A lone aspartate stands out in this binding site, the only acidic side chain on a largely oily surface built from strands, loops and helix. It belongs to the target, a Coenzyme Q-binding protein COQ10 START domain-containing protein from Paulinella.

Target sequence: MDKQIIECFSEGCRRLVVRLQTNVAPEILWNVLTDYDNLSRFIPNLALSKLLWRRNNIVEVKQIGSQKLLGLKFSAQVSLEIVEYPQDGRLDFSMLQGDFRRFEGFWQVGQVDEFTSLTYHLIVRGAIGMPISLIEQRLRKDICSNLNAINEEAQKRSTH

Starting binder, a 64-residue miniprotein with three helices: MSIREKLIEAAEKLAKRKYKNGKISEEEYKKYEAVIKYLEENDVSEKIFYDTILAALFFLLMNQ

A model of the two together, with the target as the first chain:
Amino acid sequence: MDKQIIECFSEGCRRLVVRLQTNVAPEILWNVLTDYDNLSRFIPNLALSKLLWRRNNIVEVKQIGSQKLLGLKFSAQVSLEIVEYPQDGRLDFSMLQGDFRRFEGFWQVGQVDEFTSLTYHLIVRGAIGMPISLIEQRLRKDICSNLNAINEEAQKRSTH
Amino acid sequence: MSIREKLIEAAEKLAKRKYKNGKISEEEYKKYEAVIKYLEENDVSEKIFYDTILAALFFLLMNQ
Repeated sequence: MDKQIIECFSEGCRRLVVRLQTNVAPEILWNVLTDYDNLSRFIPNLALSKLLWRRNNIVEVKQIGSQKLLGLKFSAQVSLEIVEYPQDGRLDFSMLQGDFRRFEGFWQVGQVDEFTSLTYHLIVRGAIGMPISLIEQRLRKDICSNLNAINEEAQKRSTH
Repeated sequence: MSIREKLIEAAEKLAKRKYKNGKISEEEYKKYEAVIKYLEENDVSEKIFYDTILAALFFLLMNQ
């Protein structure tokens, strides 16, 4: 990652920005990011990802995260509303449910000098009674792992 | 209160709330309780402790 930022936005709010640079074509990154039904094949701890419906450039995606902790399997289901701006290489997202008071942001495929850039920008507000500071470093690590997995998948598609 | 104790308390409180609100089943709640109890009763490495408790908190926060 060439950029990782966590900023205190207000009480209980954080802005997380993670960016990597790659030589994969931006169109391939876009196709990987929008391959909603297949994200679980390469995104860590993602057991299911399914496009539920599409209306023009707006989609809803159902996702199930899953991880084993001390031999026990834990999972969570979420829904995301995503607005696609393919001309701009941008996906705006927000969580339709879940216990976060705010969970929204965007993916941006762009260019920095001669390289393709992939940026994830998140604004998150913690649940009532749960300080976001307790989990912010885990969020950063998960975001970094997801960007790496997306780039690795895009590189595989570039060489096949 | 220590950071470890704060994380344990947060996980216990959130799991109980999710169970009482019907967001997780009794079986899921018992799994959270088992993980929390194990972390309290066993001297695991700092990495294992934080990786485990933070993942549990994350799944609790993401559950509907």

Plausible as they may seem, the structures and binding effects described here are all computed, not measured. Every substitution is in the binder. Each mutant is made from, and compared with, the best design so far, called the incumbent.

## Mutant 1

What happens with Tyr38 to Trp, Ile48 to Phe and Thr52 to Gly?

Prediction: The combination is highly damaging, and the mutant cannot be placed reliably on the target. In the starting design, Tyr38 of helix 2 and Thr52 of helix 3 rest against the target's loop residue Leu70, which Ile48 grazes. Larger rings may crowd that leucine, while glycine removes a contact and may loosen the helix.

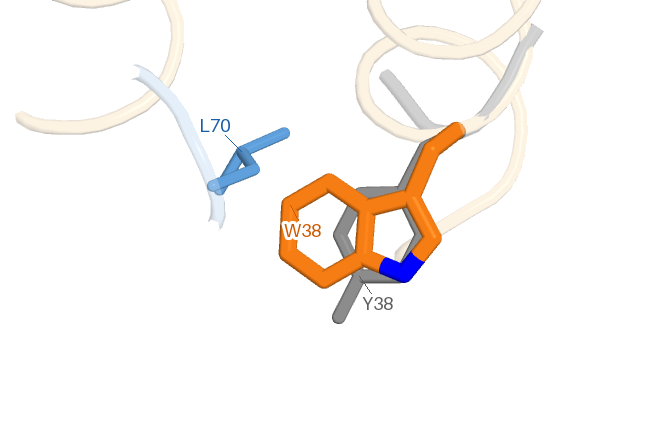
Tyr38 to Trp near the target's Leu70, overlaid on the earlier pose, with the old side chain gray, the new one orange and target residues blue. Here and below, any dashes link polar atoms that lie close in one sampled model; only those that persist from model to model count as bonds in the text.

## Mutant 2

How does the binder respond to Ile3 to Arg, Leu57 to Met and Phe58 to Met?

Prediction: Affinity is expected to increase, and this mutant becomes the incumbent. In helix 3, Leu57 meets only the target's Ile135, whereas Met57 also reaches Met130 and Leu134. Position 58 trades the target's Leu139 for Ile135. Ile3 has no steady contact, and Arg3 only brushes the target's Leu134. Flexible methionines may fit this oily patch better, although no substitution is tested alone. The gain comes even as the binder's Asn63 loses its hydrogen bond to the backbone of the target's Ser75.

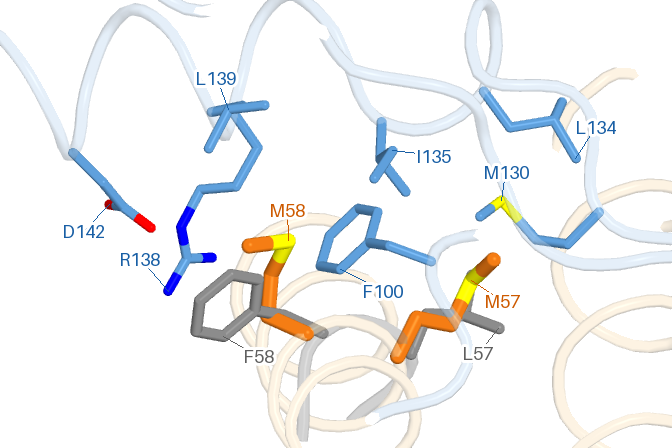
Phe58 to Met and Leu57 to Met, with target residues including Met130, Leu134, Ile135 and Leu139.

## Mutant 3

What follows from Val35 to Trp, Thr52 to Leu and Phe59 to Asn?

Prediction: Computed affinity falls sharply, with no dependable bound model. Phe59 of helix 3 lies across two target strands, covering Gly65 to Gln67 and Phe74 to Ala76. A small, polar asparagine probably cannot replace that broad face. Val35 touches the target's Leu70 and Phe74, and Thr52 touches Leu70, so enlarging them could add crowding.

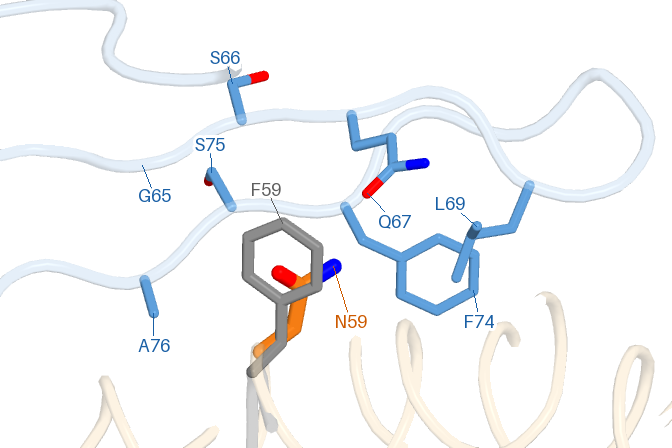
Phe59 to Asn, overlaid on the earlier pose, with target residues including Gln67, Phe74 and Ala76.

## Mutant 4

Where do Arg17 to Tyr, Lys31 to Met and Tyr32 to Arg lead?

Prediction: These substitutions are very damaging together, leaving the binding arrangement unresolved. In the incumbent, Arg17 of helix 1 hydrogen-bonds to the backbone of the target's Ile128. Lys31 of helix 2 lays its chain along the target's Leu72 and Phe74 and bonds to the backbone of Lys73, a bond that methionine's side chain cannot make. Replacing Tyr32 also removes an aromatic partner from the target's Phe74.

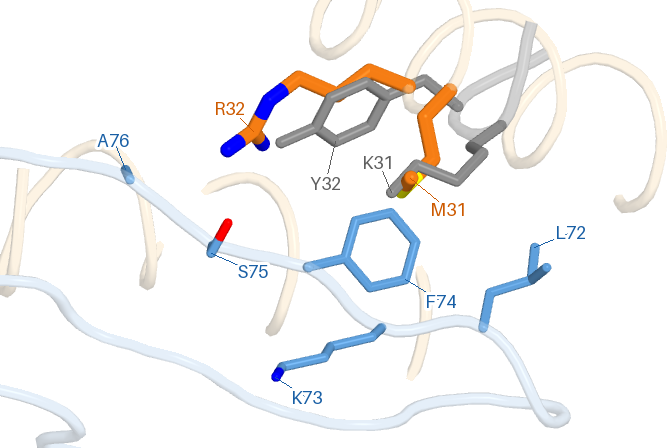
Lys31 to Met and Tyr32 to Arg beside the target's Leu72, Lys73 and Phe74.

## Mutant 5

What is the effect of Lys18 to Pro, Met57 to Ala and Gln64 to Asn?

Prediction: Modelled affinity decreases steeply, and no trustworthy complex emerges. Lys18 forms a salt bridge with the site's aspartate, Asp99. Proline removes the charge and probably distorts helix 1. Alanine is likely too short to span the target's Met130, Leu134 and Ile135 as Met57 does. The terminal Gln64 touches the target's Gln97 and bonds to Gln77 backbone to backbone, which asparagine could in principle still do.

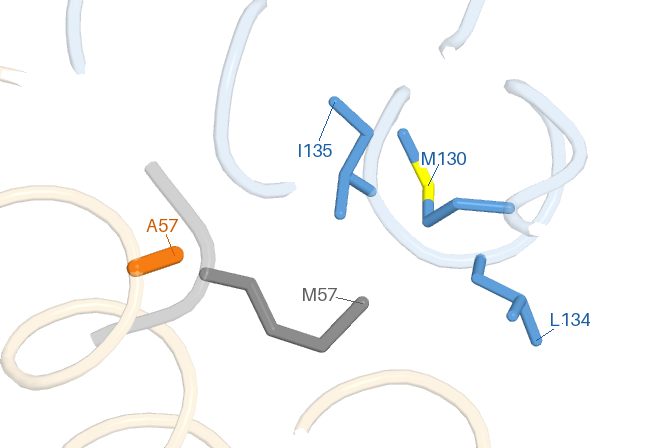
Met57 to Ala, overlaid on the earlier pose, with the target's Met130, Leu134 and Ile135.

## Mutant 6

How do Ala10 to Asp, Arg17 to Ala and Ala56 to Ser fare?

Prediction: The set is severely damaging, and the binder's placement becomes uncertain. Ala10 sits at the fringe of the target's Gly129, Met130 and Leu134, and Ala56 just reaches its Leu69. Putting charged or polar groups in such greasy surroundings may cost them water without supplying a partner. Alanine at 17 also gives up the side chain that reaches the target's Ile128.

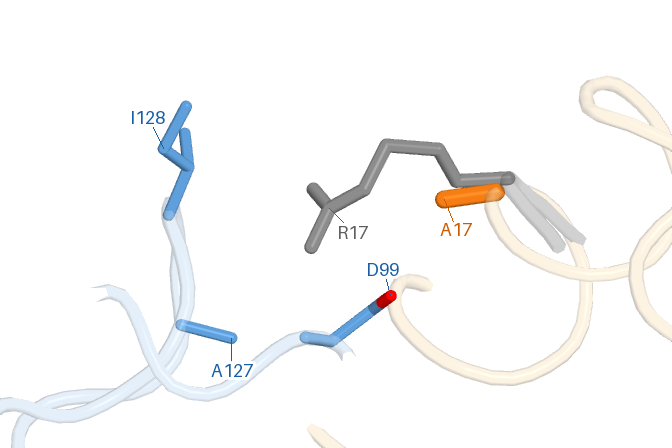
Arg17 to Ala, overlaid on the earlier pose, with the target's Asp99, Ala127 and Ile128.

## Mutant 7

What comes of Leu14 to Met, Arg17 to Met and Phe59 to Tyr?

Prediction: They are tolerated, with little change in expected affinity, so the incumbent stays. Tyr59 keeps the strand contacts of phenylalanine and adds a hydrogen bond to the backbone of the target's Gln67. Leu14 skims the target's Asp99, while Met14 settles against Met130. Elsewhere, Leu61 gains the target's Ile135 and Asn63 recovers its bond to Ser75. Met17 makes no lasting contact, so gains and losses may cancel. Arginine at 17 appears dispensable, at least in this company.

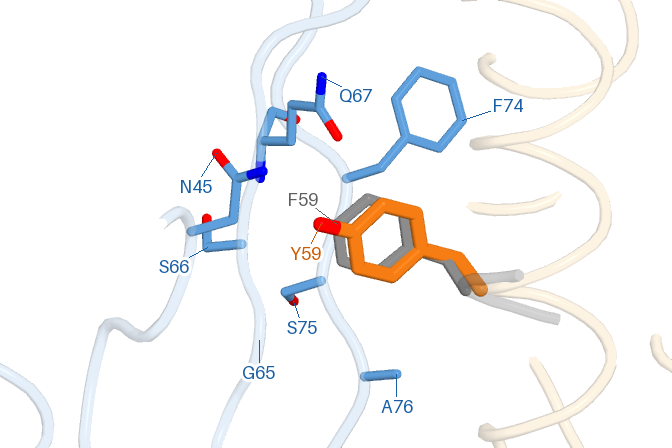
Phe59 to Tyr among target residues including Gly65, Gln67, Phe74 and Ala76.

## Mutant 8

What do Lys31 to Asn, Ala56 to Leu and Gln64 to Glu bring?

Prediction: A large drop in affinity is computed, without a credible docked structure. Asparagine probably lacks the length to lie along the target's Leu72 and Phe74 while bonding to the Lys73 backbone. Leucine at 56 may crowd the target's Leu69, and glutamate adds negative charge near its Gln97. Any of these could contribute.

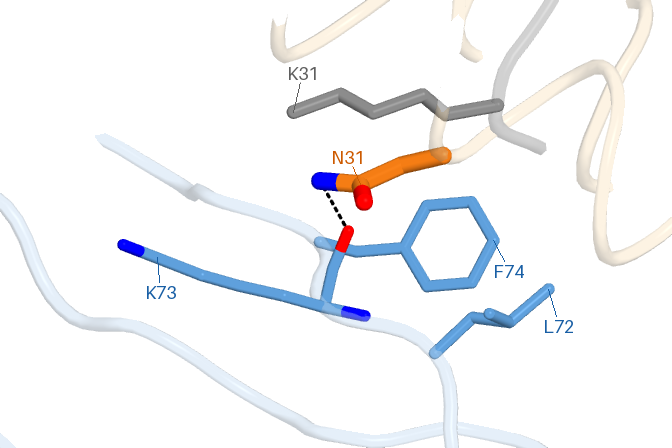
Lys31 to Asn next to the target's Leu72, Lys73 and Phe74.

## Mutant 9

How does the interface take Lys18 to His, Tyr38 to Arg and Leu61 to Phe?

Prediction: The result is strongly damaging, and the model finds no convincing way to bind. Leu61, late in helix 3, nestles among the target's Asp99, Phe100, Ala127 and Met130, with a backbone-to-backbone hydrogen bond to Asp99. A rigid ring may not fit there. Histidine, shorter than lysine and mostly neutral, is a poor salt-bridge partner for the same aspartate. The effect of arginine beside the target's Leu70 is unclear.

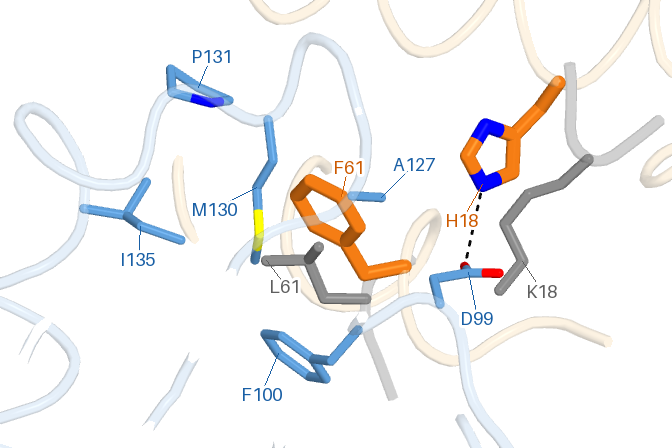
Leu61 to Phe and Lys18 to His, with target residues including Asp99, Phe100 and Met130.

## Mutant 10

What results from Arg17 to Lys, Ala55 to Leu and Phe59 to Leu?

Prediction: Expected affinity decreases greatly, and the complex is poorly defined. Ala55 of helix 3 sits against the target's Leu69, where leucine may be too bulky. Leucine at 59 stays hydrophobic but lacks the flat face that phenylalanine and tyrosine present to the target's strands. Lysine at 17 is a less likely cause, given that methionine is accepted there in mutant 7.

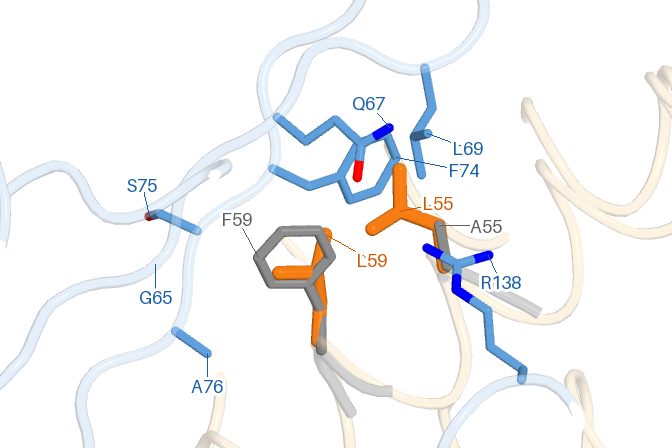
Phe59 to Leu and Ala55 to Leu, overlaid on the earlier pose, with target residues including Gln67, Leu69, Phe74 and Arg138.

## Mutant 11

What happens when Leu14 to Ala, Leu39 to Glu and Leu61 to Ala are combined?

Prediction: The trio is heavily damaging, yielding no reliable binding mode. Alanine at 61 probably leaves a gap beside the target's Phe100 and Met130. Leu14 and Leu39 have only glancing contacts, with the target's Asp99 and Leu70 respectively, but they may also help hold the binder's helices together.

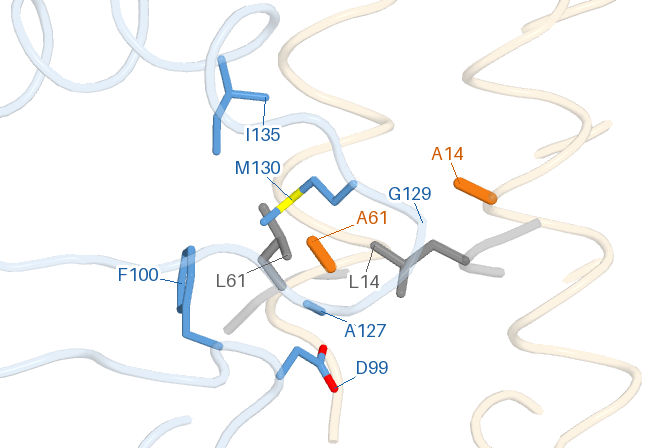
Leu61 to Ala and Leu14 to Ala, with target residues including Asp99, Phe100 and Met130.

## Mutant 12

Where do Lys6 to Ile, Ala55 to Ser and Leu61 to Ile leave the design?

Prediction: The combination is advantageous, and the mutant takes over as incumbent. Lys6 of helix 1 hardly meets the target's Leu134, but Ile6 rests on it. Ser55 keeps alanine's contact with the target's Leu69 and adds hydrogen bonds to Gln67 and Arg138. Ile61 retains the backbone bond to the target's Asp99 and the contacts with Phe100 and Met130, while shifting its packing from Asp99 and Ala127 to Ile135.

Elsewhere, Arg17 gains a salt bridge to the target's Asp99 and Asn63 regains its bond to Ser75. Met57 loses the target's Met130, and Lys18 keeps only its salt bridge to Asp99. Better oily packing and a well-placed hydroxyl plausibly explain the gain, but their shares cannot be separated.

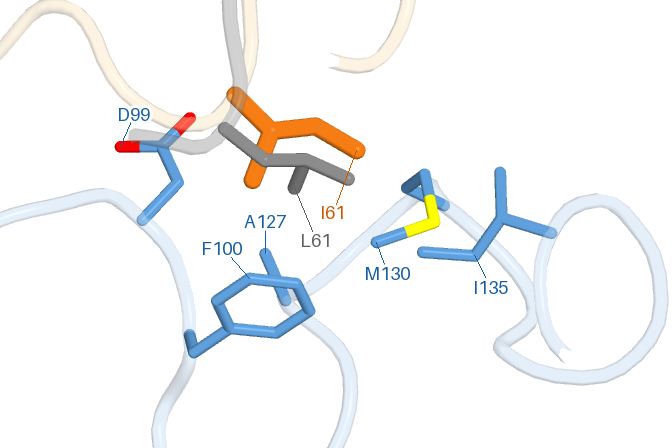
Leu61 to Ile among the target's Asp99, Phe100, Ala127, Met130 and Ile135.

## Mutant 13

What is the outcome of Leu7 to Glu, Lys18 to Trp and Lys31 to Tyr?

Prediction: Computed affinity plunges, and the binder's position is left in doubt. Glutamate puts a charge where Leu7 meets the target's Leu134. Tryptophan cannot form the salt bridge to the target's Asp99, and a stiff tyrosine may be unable to follow Lys31's path past the target's Leu72 and Phe74 to the Lys73 backbone.

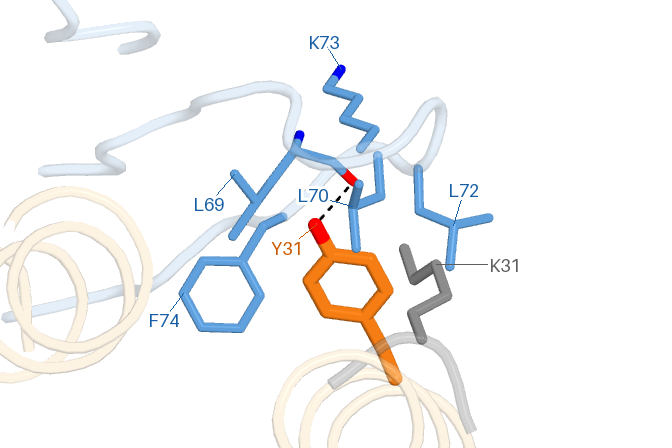
Lys31 to Tyr, with target residues including Leu72, Lys73 and Phe74.

## Mutant 14

How do Lys31 to Arg, Phe59 to Trp and Asn63 to Leu play out?

Prediction: They are markedly damaging, although a bound structure is still modelled. Arg31 keeps the target's Phe74 and the Lys73 backbone bond but loses Leu72. Leu63 still touches the target's Ala76 but cannot bond to Ser75. Trp59 covers the same strands as phenylalanine and hydrogen-bonds to the target's Gln67, while Ser55 loses its own bond to that residue. Leu54 moves from the target's Arg138 to Leu134, and Met57 picks up Pro131. The larger ring may displace helix 3, though these contacts only partly explain so large a loss.

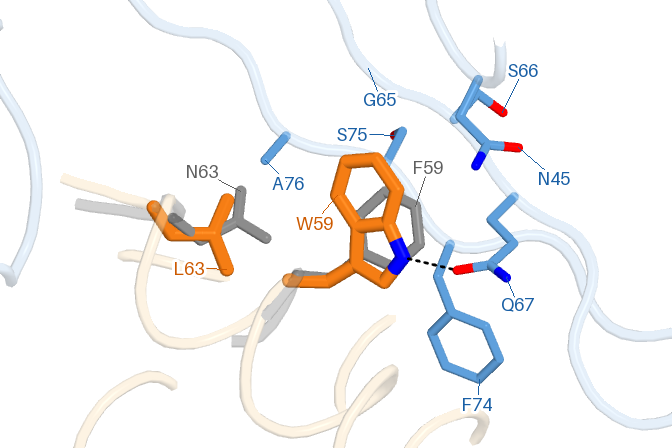
Phe59 to Trp and Asn63 to Leu, with target residues including Gln67, Phe74, Ser75 and Ala76.

## Mutant 15

What changes with Ala10 to Val, Tyr38 to Lys and Met62 to Leu?

Prediction: Expected affinity stays about level, and the incumbent is kept. Ala10 grazes the target's Leu134, whereas Val10 fits against both Leu134 and Met130. Leu62 preserves methionine's contacts with the target's Val78, Met95 and Phe100 and adds Ala76. Lys38 still meets the target's Leu70, presumably through its hydrocarbon chain, so a ring seems unnecessary there. Leu14 and Met57 also gain the target's Met130, and Leu39 gains Leu70, without a net benefit.

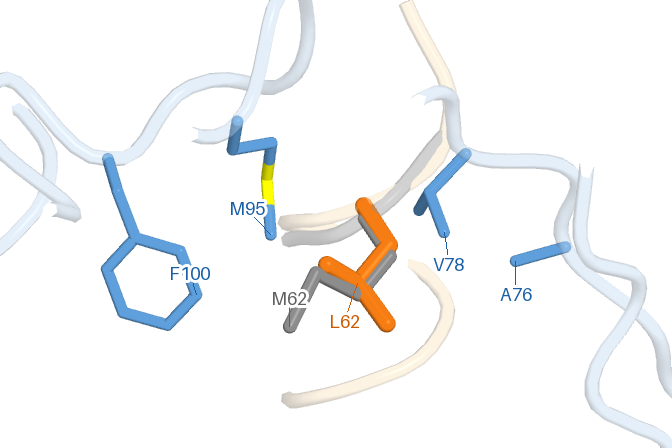
Met62 to Leu among the target's Ala76, Val78, Met95 and Phe100.

## Mutant 16

What follows from Ala34 to Leu, Leu39 to Met and Tyr50 to Glu?

Prediction: This set is tolerated, with no clear gain, and is not carried forward. In helix 2, Leu34 and Met39 turn faint contacts with the target's Leu72 and Leu70 into firm ones. Thr52, however, loses the target's Leu70, so packing may simply be redistributed. Tyr50 lightly touches the target's Arg138, and Glu50 forms no steady contact despite its opposite charge.

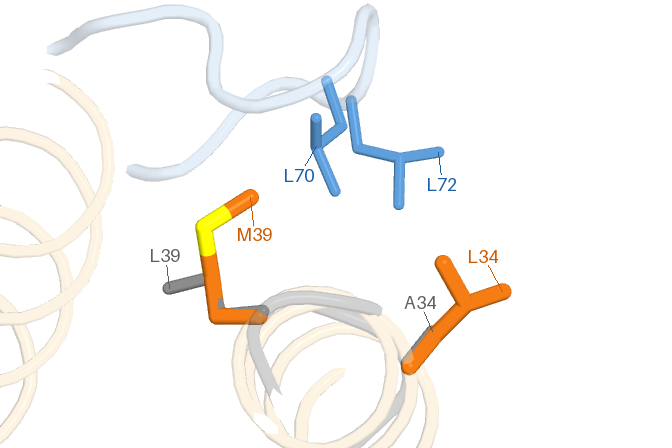
Ala34 to Leu and Leu39 to Met beside the target's Leu70 and Leu72.

## What the target wants

The best design overall is mutant 12, predicted to bind far better than the start, with a confidently modelled interface. It carries Ile3 to Arg, Leu57 to Met and Phe58 to Met, together with Lys6 to Ile, Ala55 to Ser and Leu61 to Ile.

Final sequence: MSRREILIEAAEKLAKRKYKNGKISEEEYKKYEAVIKYLEENDVSEKIFYDTILSAMMFLIMNQ

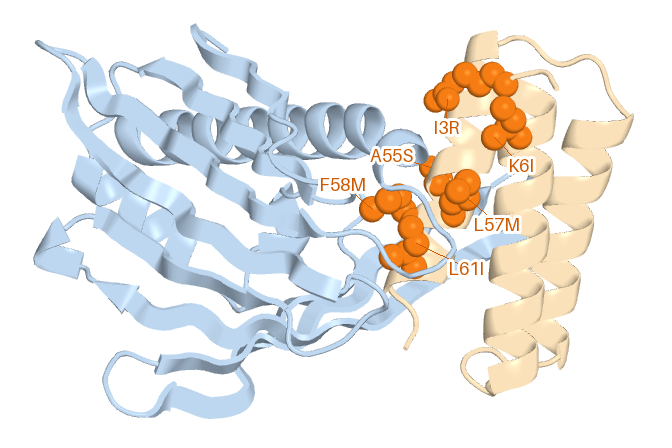
The whole final complex, with the target pale blue, the binder pale orange and side chains that differ from the start as orange spheres.

The predictions favor an interface carried mainly by helix 3. Position 59 suits phenylalanine or tyrosine, laid across the target's strands. Medium-sized hydrophobic side chains at 54, 58, 61 and 62 cover the target's Ile135, Met130, Phe100, Met95 and Val78, while those at 6 and 7 meet its Leu134. Position 55 suits a small residue, with serine able to bond to the target's Gln67 and Arg138.

Around this core, the models favor Lys18 paired with the target's Asp99, Lys31 and Asn63 bonded to the target's strand backbone, and Tyr32 and Val35 against its Phe74. Positions 17 and 38 allow some variation.

Because every mutant combines substitutions, the warnings are inferences. The predictions argue against acids beside oily target residues, glycine or proline within helices, bulk at 55, much larger or smaller side chains at 61, and losing the ring at 59. Extra contacts alone do not guarantee higher predicted affinity.